The target was a DUF2007 domain-containing protein from Actinomycetota.

Target sequence: MTTAEWQVLTALPHTIAVLLCGALRAEGLRAELERDALGVVYGLNSGGHATRVLVHPDDARPAFELLAELETPV

Starting minibinder sequence: SDEEQINFLLKLLSRPSMPKFLKELIKEKGGEHSEDLMQAKEMIIEFMKKNPGFSKPERKKAEKFLEFFEKIQ

A model of the two together, with the target as the first chain:
């Protein structure tokens, strides 16, 4: 199964996506980043592009639960 | 909103696994992800400048992260 078949968990500014991906992997979940190739080229001149955080389908439920914890208001 | 984004970032950075991950990230050759940490640091600094009334608990978290980041550079 390639990451093209993985589930998009969320899309975030690249810096935050990197940190979320690291946190997911530290929990033992399979996570990858998908940066838009155009976003790499246009990153300086388009301020709306985000990096997708992908998760293996079997890890989707715990990944969404972790994301929900992070999105809970203080 | 900027505040929601900063709170999300600070919660991420506060997870117990993050100190080890951040240290490994800085040691990585090629430098791609160390630039991401510098941008996260800048996001926090700029947000605190623009929002001096920033929530007291979250401000303490932000200050702790900035201190930690300076030590691991």
């Amino acid at each position: 199964m390639t990451t093209a078949e993985w589930q998009v968990l969320t899309a975030l500014p690249h810096t935050i996506a990197v940190l979320l991906c690291g946190a997911l992997r530290a929990e033992g979940l399979r996570a990858e980043l998908e940066r838009d190739a155009l976003g790499v080229v246009y990153g300086l001149n388009s301020g709306g592009h985000a990096t997708r955080v992908l998760v293996h389908p079997d890890d989707a439920r715990p990944a969404f639960e972790l994301l929900a914890e992070l999105e809970t208001p203080v | 909103s900027d505040e929601e984004q900063i709170n999300f970032l600070l919660k991420l950075l506060s997870r117990p696994s993050m100190p080890k991950f951040l240290k490994e990230l800085i040691k990585e050759k090629g430098g791609e992800h160390s630039e991401d940490l510098m941008q996260a640091k800048e996001m926090i600094i700029e947000f605190m400048k623009k929002n001096p009334g920033f929530s007291k608990p979250e401000r303490k978290k932000a200050e702790k992260f900035l201190e930690f980041f300076e030590k691991i550079q």

All structures and outcomes here were predicted by a model, not measured in experiments.

With L12K, the binder was predicted to bind the target far less readily. Leu12, in binder helix 1, had rested against target Leu19, Leu20 and Leu70, whereas the lysine variant could not be placed reliably. Burying a charge among those leucines was probably too costly.

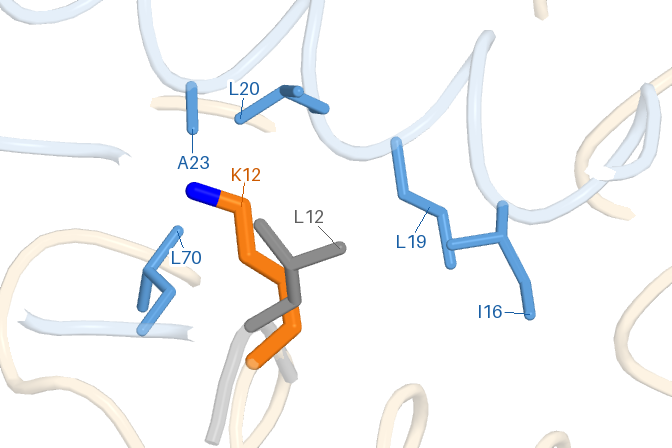
L12K near target Leu19, Leu20 and Leu70, with the old side chain gray, the new one orange and target residues blue. Here and below, any dashes link polar atoms that lie close in one sampled model; only those that persist from model to model count as bonds in the text.

The F8W design was predicted to bind much less strongly than the parent sequence. Binder Phe8 had nestled among target Leu12, Ile16, Leu67, Leu70 and Glu71. Tryptophan yielded no dependable complex, perhaps because its larger ring did not fit.

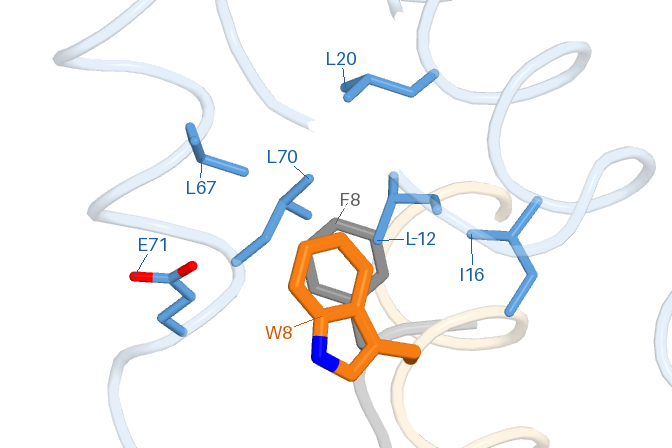
F8W among target Leu12, Ile16, Leu67, Leu70 and Glu71.

Introduced at the same position, F8Y was a setback for modelled binding. Tyrosine kept target Leu12, Leu70 and Glu71 and hydrogen-bonded to the glutamate, but lost Ile16 and Leu67. Although binder Lys11 also gained a hydrogen bond to the target Leu70 backbone, the hydroxyl seemed poorly suited to this largely nonpolar site.

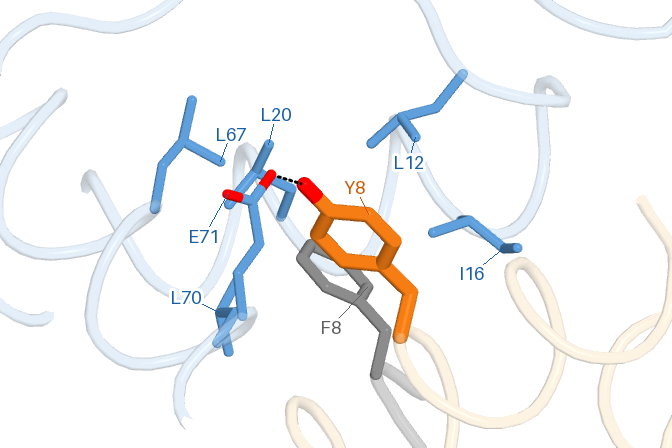
F8Y beside target Leu12, Ile16, Leu67, Leu70 and Glu71.

Carrying F8I, the binder was expected to bind about as before. Isoleucine retained only target Leu70. Binder Gln5 and Leu9 picked up target Pro13 and Ile16, respectively, which may have compensated, while binder Asp36 left target Thr15. The change was not kept.

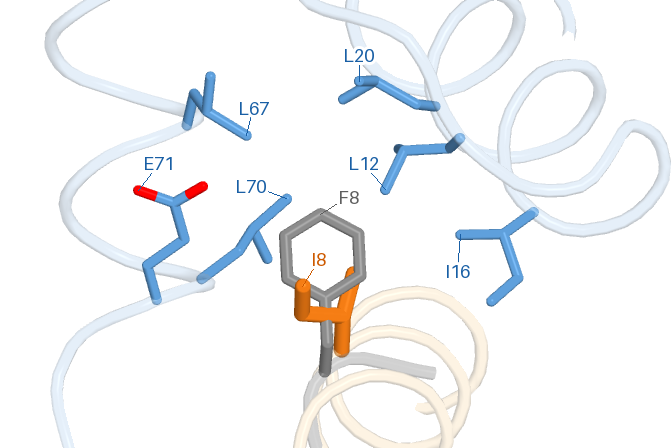
F8I with target Leu12, Ile16, Leu67 and Leu70.

For the L12R design, computed binding was far weaker than for the parent sequence. Leucine's packing against target Leu19, Leu20 and Leu70 gave way to an uncertain placement of the binder. As with lysine, this suggested that the patch could not accommodate a charge.

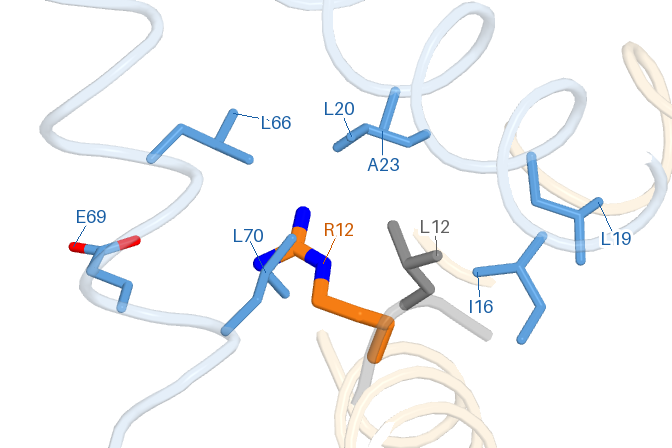
L12R laid onto the earlier design's pose, near target Leu19, Leu20 and Leu70.

L13R was a large setback for predicted binding. Binder Leu13 had leaned on target Leu19, and with arginine no trustworthy arrangement emerged. The leucine may have helped shield the hydrophobic patch or support the binder's own fold.

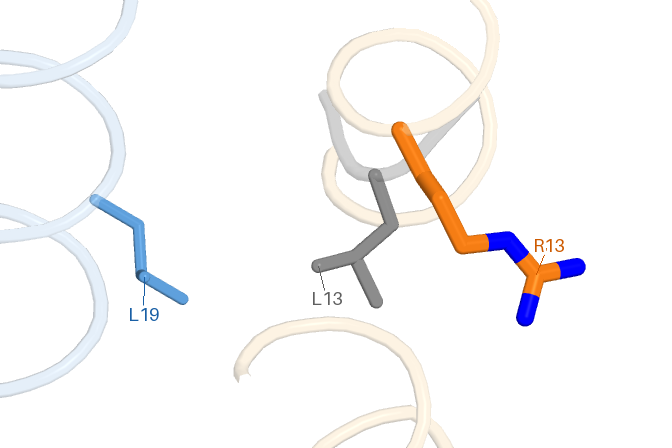
L13R next to target Leu19.

With Q5Y, the binder was modelled to bind about as readily as before. Tyrosine preserved glutamine's contact with target Ile16 and reached target Pro13, while binder Asp36 lost target Thr15. The added packing brought no evident benefit, and the parent sequence stood.

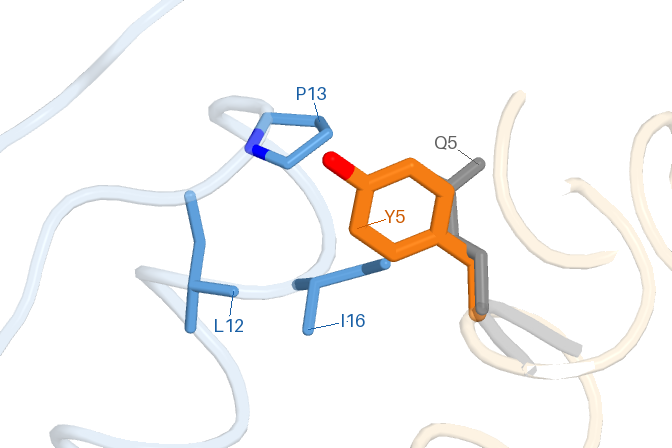
Q5Y near target Leu12, Pro13 and Ile16.

The design combining L9T, Q39R and A40P was predicted to bind less strongly than the parent sequence. Binder Thr9, like the leucine, only grazed target Ile16 and Leu19. In binder helix 3, Arg39 gave up glutamine's hydrogen bond to target Thr15, while Pro40 sat more firmly against that threonine than alanine had. Binder Met18, His33 and Met43 lost target Leu19, Val18 and Ile16, respectively. Proline may have distorted the helix, but no change could be blamed individually.

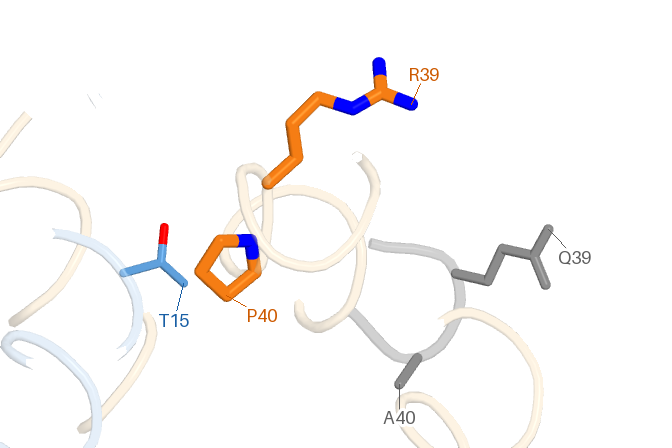
A40P and Q39R near target Thr15, with the old binder laid onto the new pose.

Introduced together, L12I, P57K and E58V improved predicted binding. Binder Ile12 held the same target Leu19, Leu20 and Leu70 as leucine had. In binder helix 4, position 57 had no lasting target contact before or after, and Val58 lacked glutamate's faint touch on target Val74.

Elsewhere, binder Ser17 gained a hydrogen bond to target Glu27, and binder Arg15 and Met43 reached target Leu70 and Thr15, respectively. Binder Met18 left target Leu19, and binder Asp36 left target Thr15. Credit could not be apportioned, and all three changes entered the parent sequence.

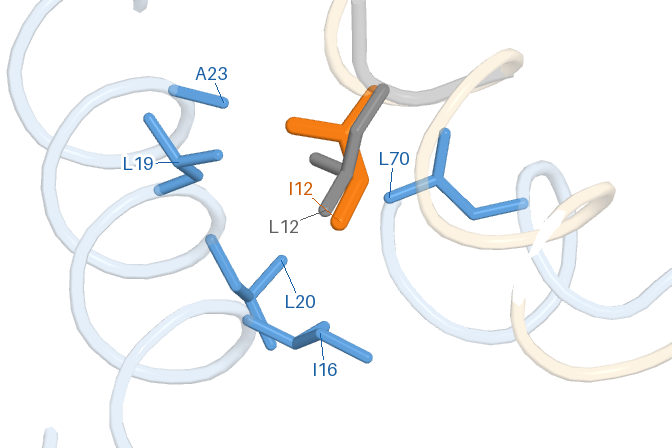
L12I among target Leu19, Leu20 and Leu70.

With R15I, the binder was expected to bind less readily. Arg15, in a binder loop, had formed salt bridges with target Glu27 and Glu69 while lying against target Leu66 and Leu70. Isoleucine kept only the packing, suggesting that the charge pairing mattered.

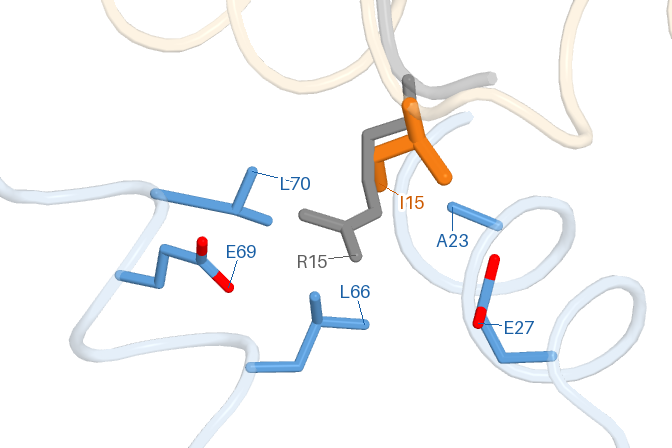
R15I near target Glu27, Leu66, Glu69 and Leu70.

The K61M design was computed to bind more strongly than the parent sequence. Lysine, in binder helix 4, had made no persistent target contact, but methionine settled against target Val74. Binder Asn7 also gained packing with target Pro73 and hydrogen bonds to the backbone of target Thr72 and Val74. The flexible nonpolar side chain plausibly helped hold the target's C-terminal tail within reach of those bonds. K61M was carried forward.

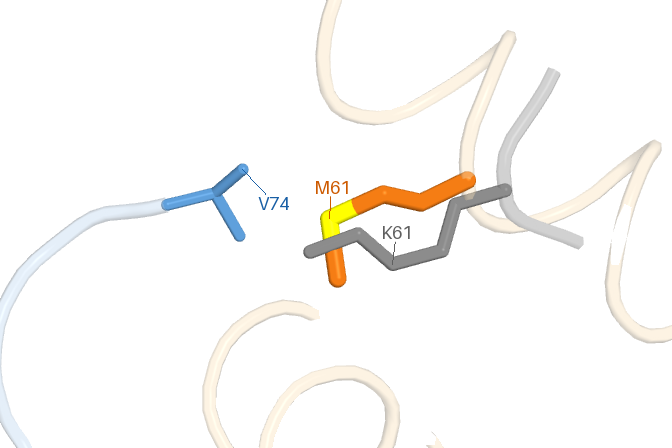
K61M beside target Val74.

L9S was a major setback for modelled binding. Binder Leu9 had only brushed target Leu19, and serine brushed both Leu19 and Ile16. Binder Asn7 lost its hold on the target's tail, although binder Phe8, Met18 and Phe21 gained target Leu20, Gly22 and Arg25, respectively. The direct contacts did not explain the drop; leucine may have stabilized the binder's own core.

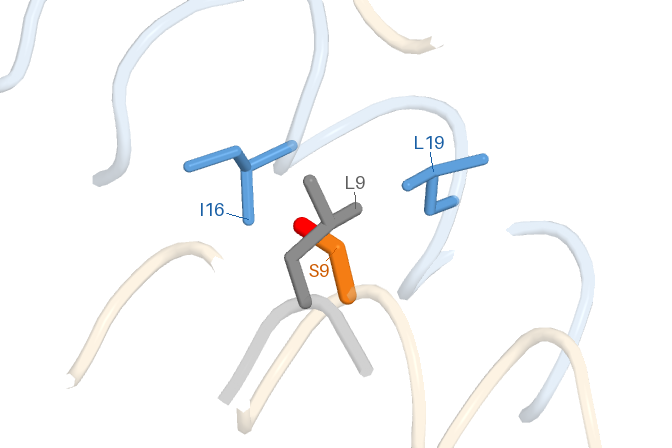
L9S near target Ile16 and Leu19.

Carrying I12V, the binder was predicted to bind much as before. The shorter valine kept target Leu19 and Leu70 but lost Leu20, which binder Phe8 took up, perhaps in compensation. Binder Asn7 stopped packing against target Val74. The parent sequence retained isoleucine.

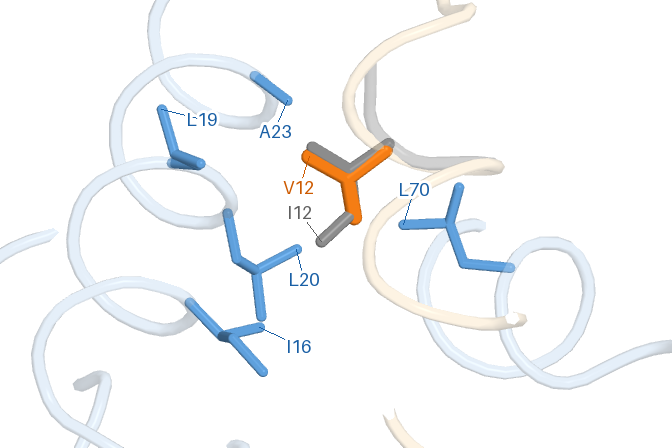
I12V with target Leu19, Leu20 and Leu70.

For the R15F design, predicted binding fell far below that of the parent sequence. Phenylalanine lay against target Ala23, Glu27, Leu66 and Leu70 but could not replace arginine's salt bridges. Binder Leu13 also lost target Leu19, and binder Val58 lost a contact it had by then acquired with target Val74. The rigid ring may have compounded the missing charge by shifting the binder.

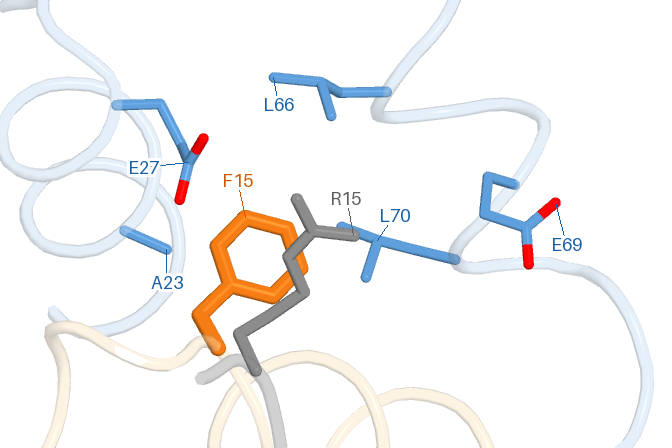
R15F near target Ala23, Glu27, Leu66, Glu69 and Leu70.

Together, I12F, M18Y and H33Y were a large setback for computed binding. Binder Phe12 kept target Leu19 and Leu70 but traded Leu20 for Ala23. Binder Tyr18 lost methionine's contact with that alanine, while binder Tyr33 kept target Val18 and added target Leu33. Binder Lys11 lost its hydrogen bond to the target Thr72 backbone, and binder Leu13 and Val58 left target Leu19 and Val74, respectively. Crowding was plausible, but could not be assigned to any one ring.

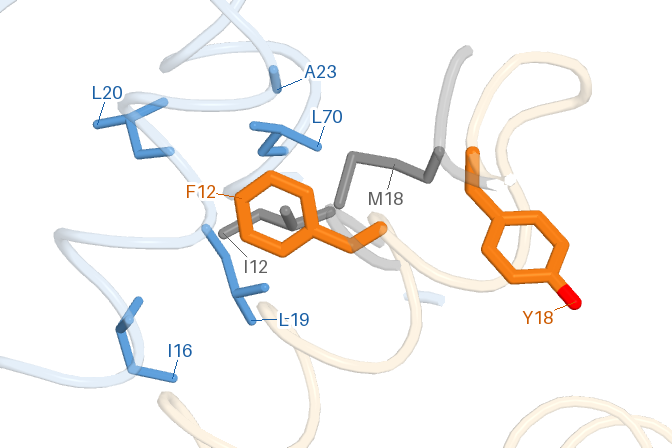
I12F and M18Y near target Leu19, Leu20, Ala23 and Leu70.

With F21V, the binder was predicted to bind more readily. Valine, in binder helix 2, met target Gly22 as phenylalanine had, and binder Leu25 now reached target Val18. Since glycine has no side chain, a smaller partner may have let the helices approach more closely. The gain came even though binder Arg15 lost its salt bridge with target Glu69 and its packing against target Leu70, and binder Asn7 lost its packing against target Val74. F21V was kept.

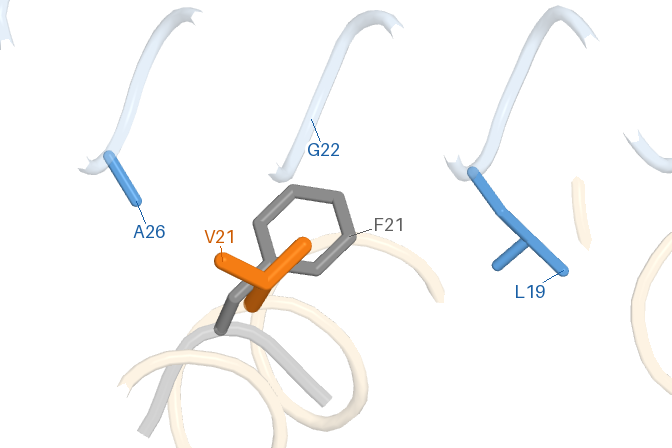
F21V near target Leu19, Gly22 and Ala26.

The best design overall carried L12I, F21V, P57K, E58V and K61M. Its interface was confidently modelled, and its predicted binding was far better than the starting design's.

Final sequence: SDEEQINFLLKILSRPSMPKVLKELIKEKGGEHSEDLMQAKEMIIEFMKKNPGFSKKVRKMAEKFLEFFEKIQ

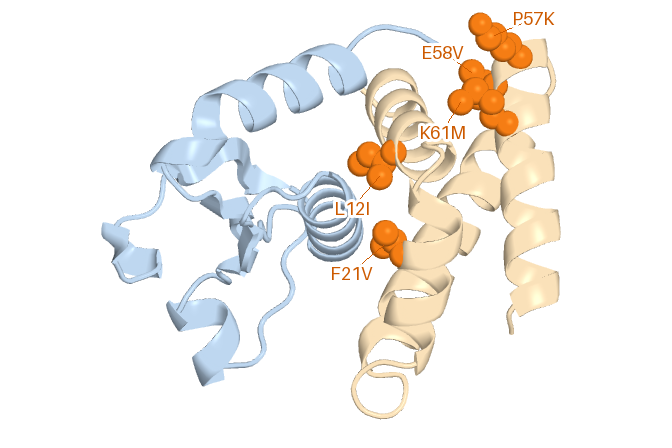
The final complex, with the target pale blue, the binder pale orange and side chains that differ from the start as orange spheres.

The predictions favored moderately sized nonpolar side chains on binder helix 1, facing target Ile16, Leu19, Leu20 and Leu70: phenylalanine or isoleucine at binder position 8, isoleucine, valine or leucine at 12, and leucine at 9 and 13. Around that core, they favored a compact binder Val21 opposite target Gly22 and a nonpolar binder Met61 against target Val74.

At the polar edges, the favored design paired binder Arg15 with target Glu27, binder Gln39 with target Thr15, and binder Lys11 with target Glu69, while binder Asn7 and Lys11 hydrogen-bonded to the backbone of the target's tail. On the binder, the predictions argued against positive charge at 12 or 13, tryptophan or tyrosine at 8, serine at 9 and nonpolar replacements at 15. They also disfavored the combinations that put proline in helix 3 or added aromatic bulk at 12, 18 and 33.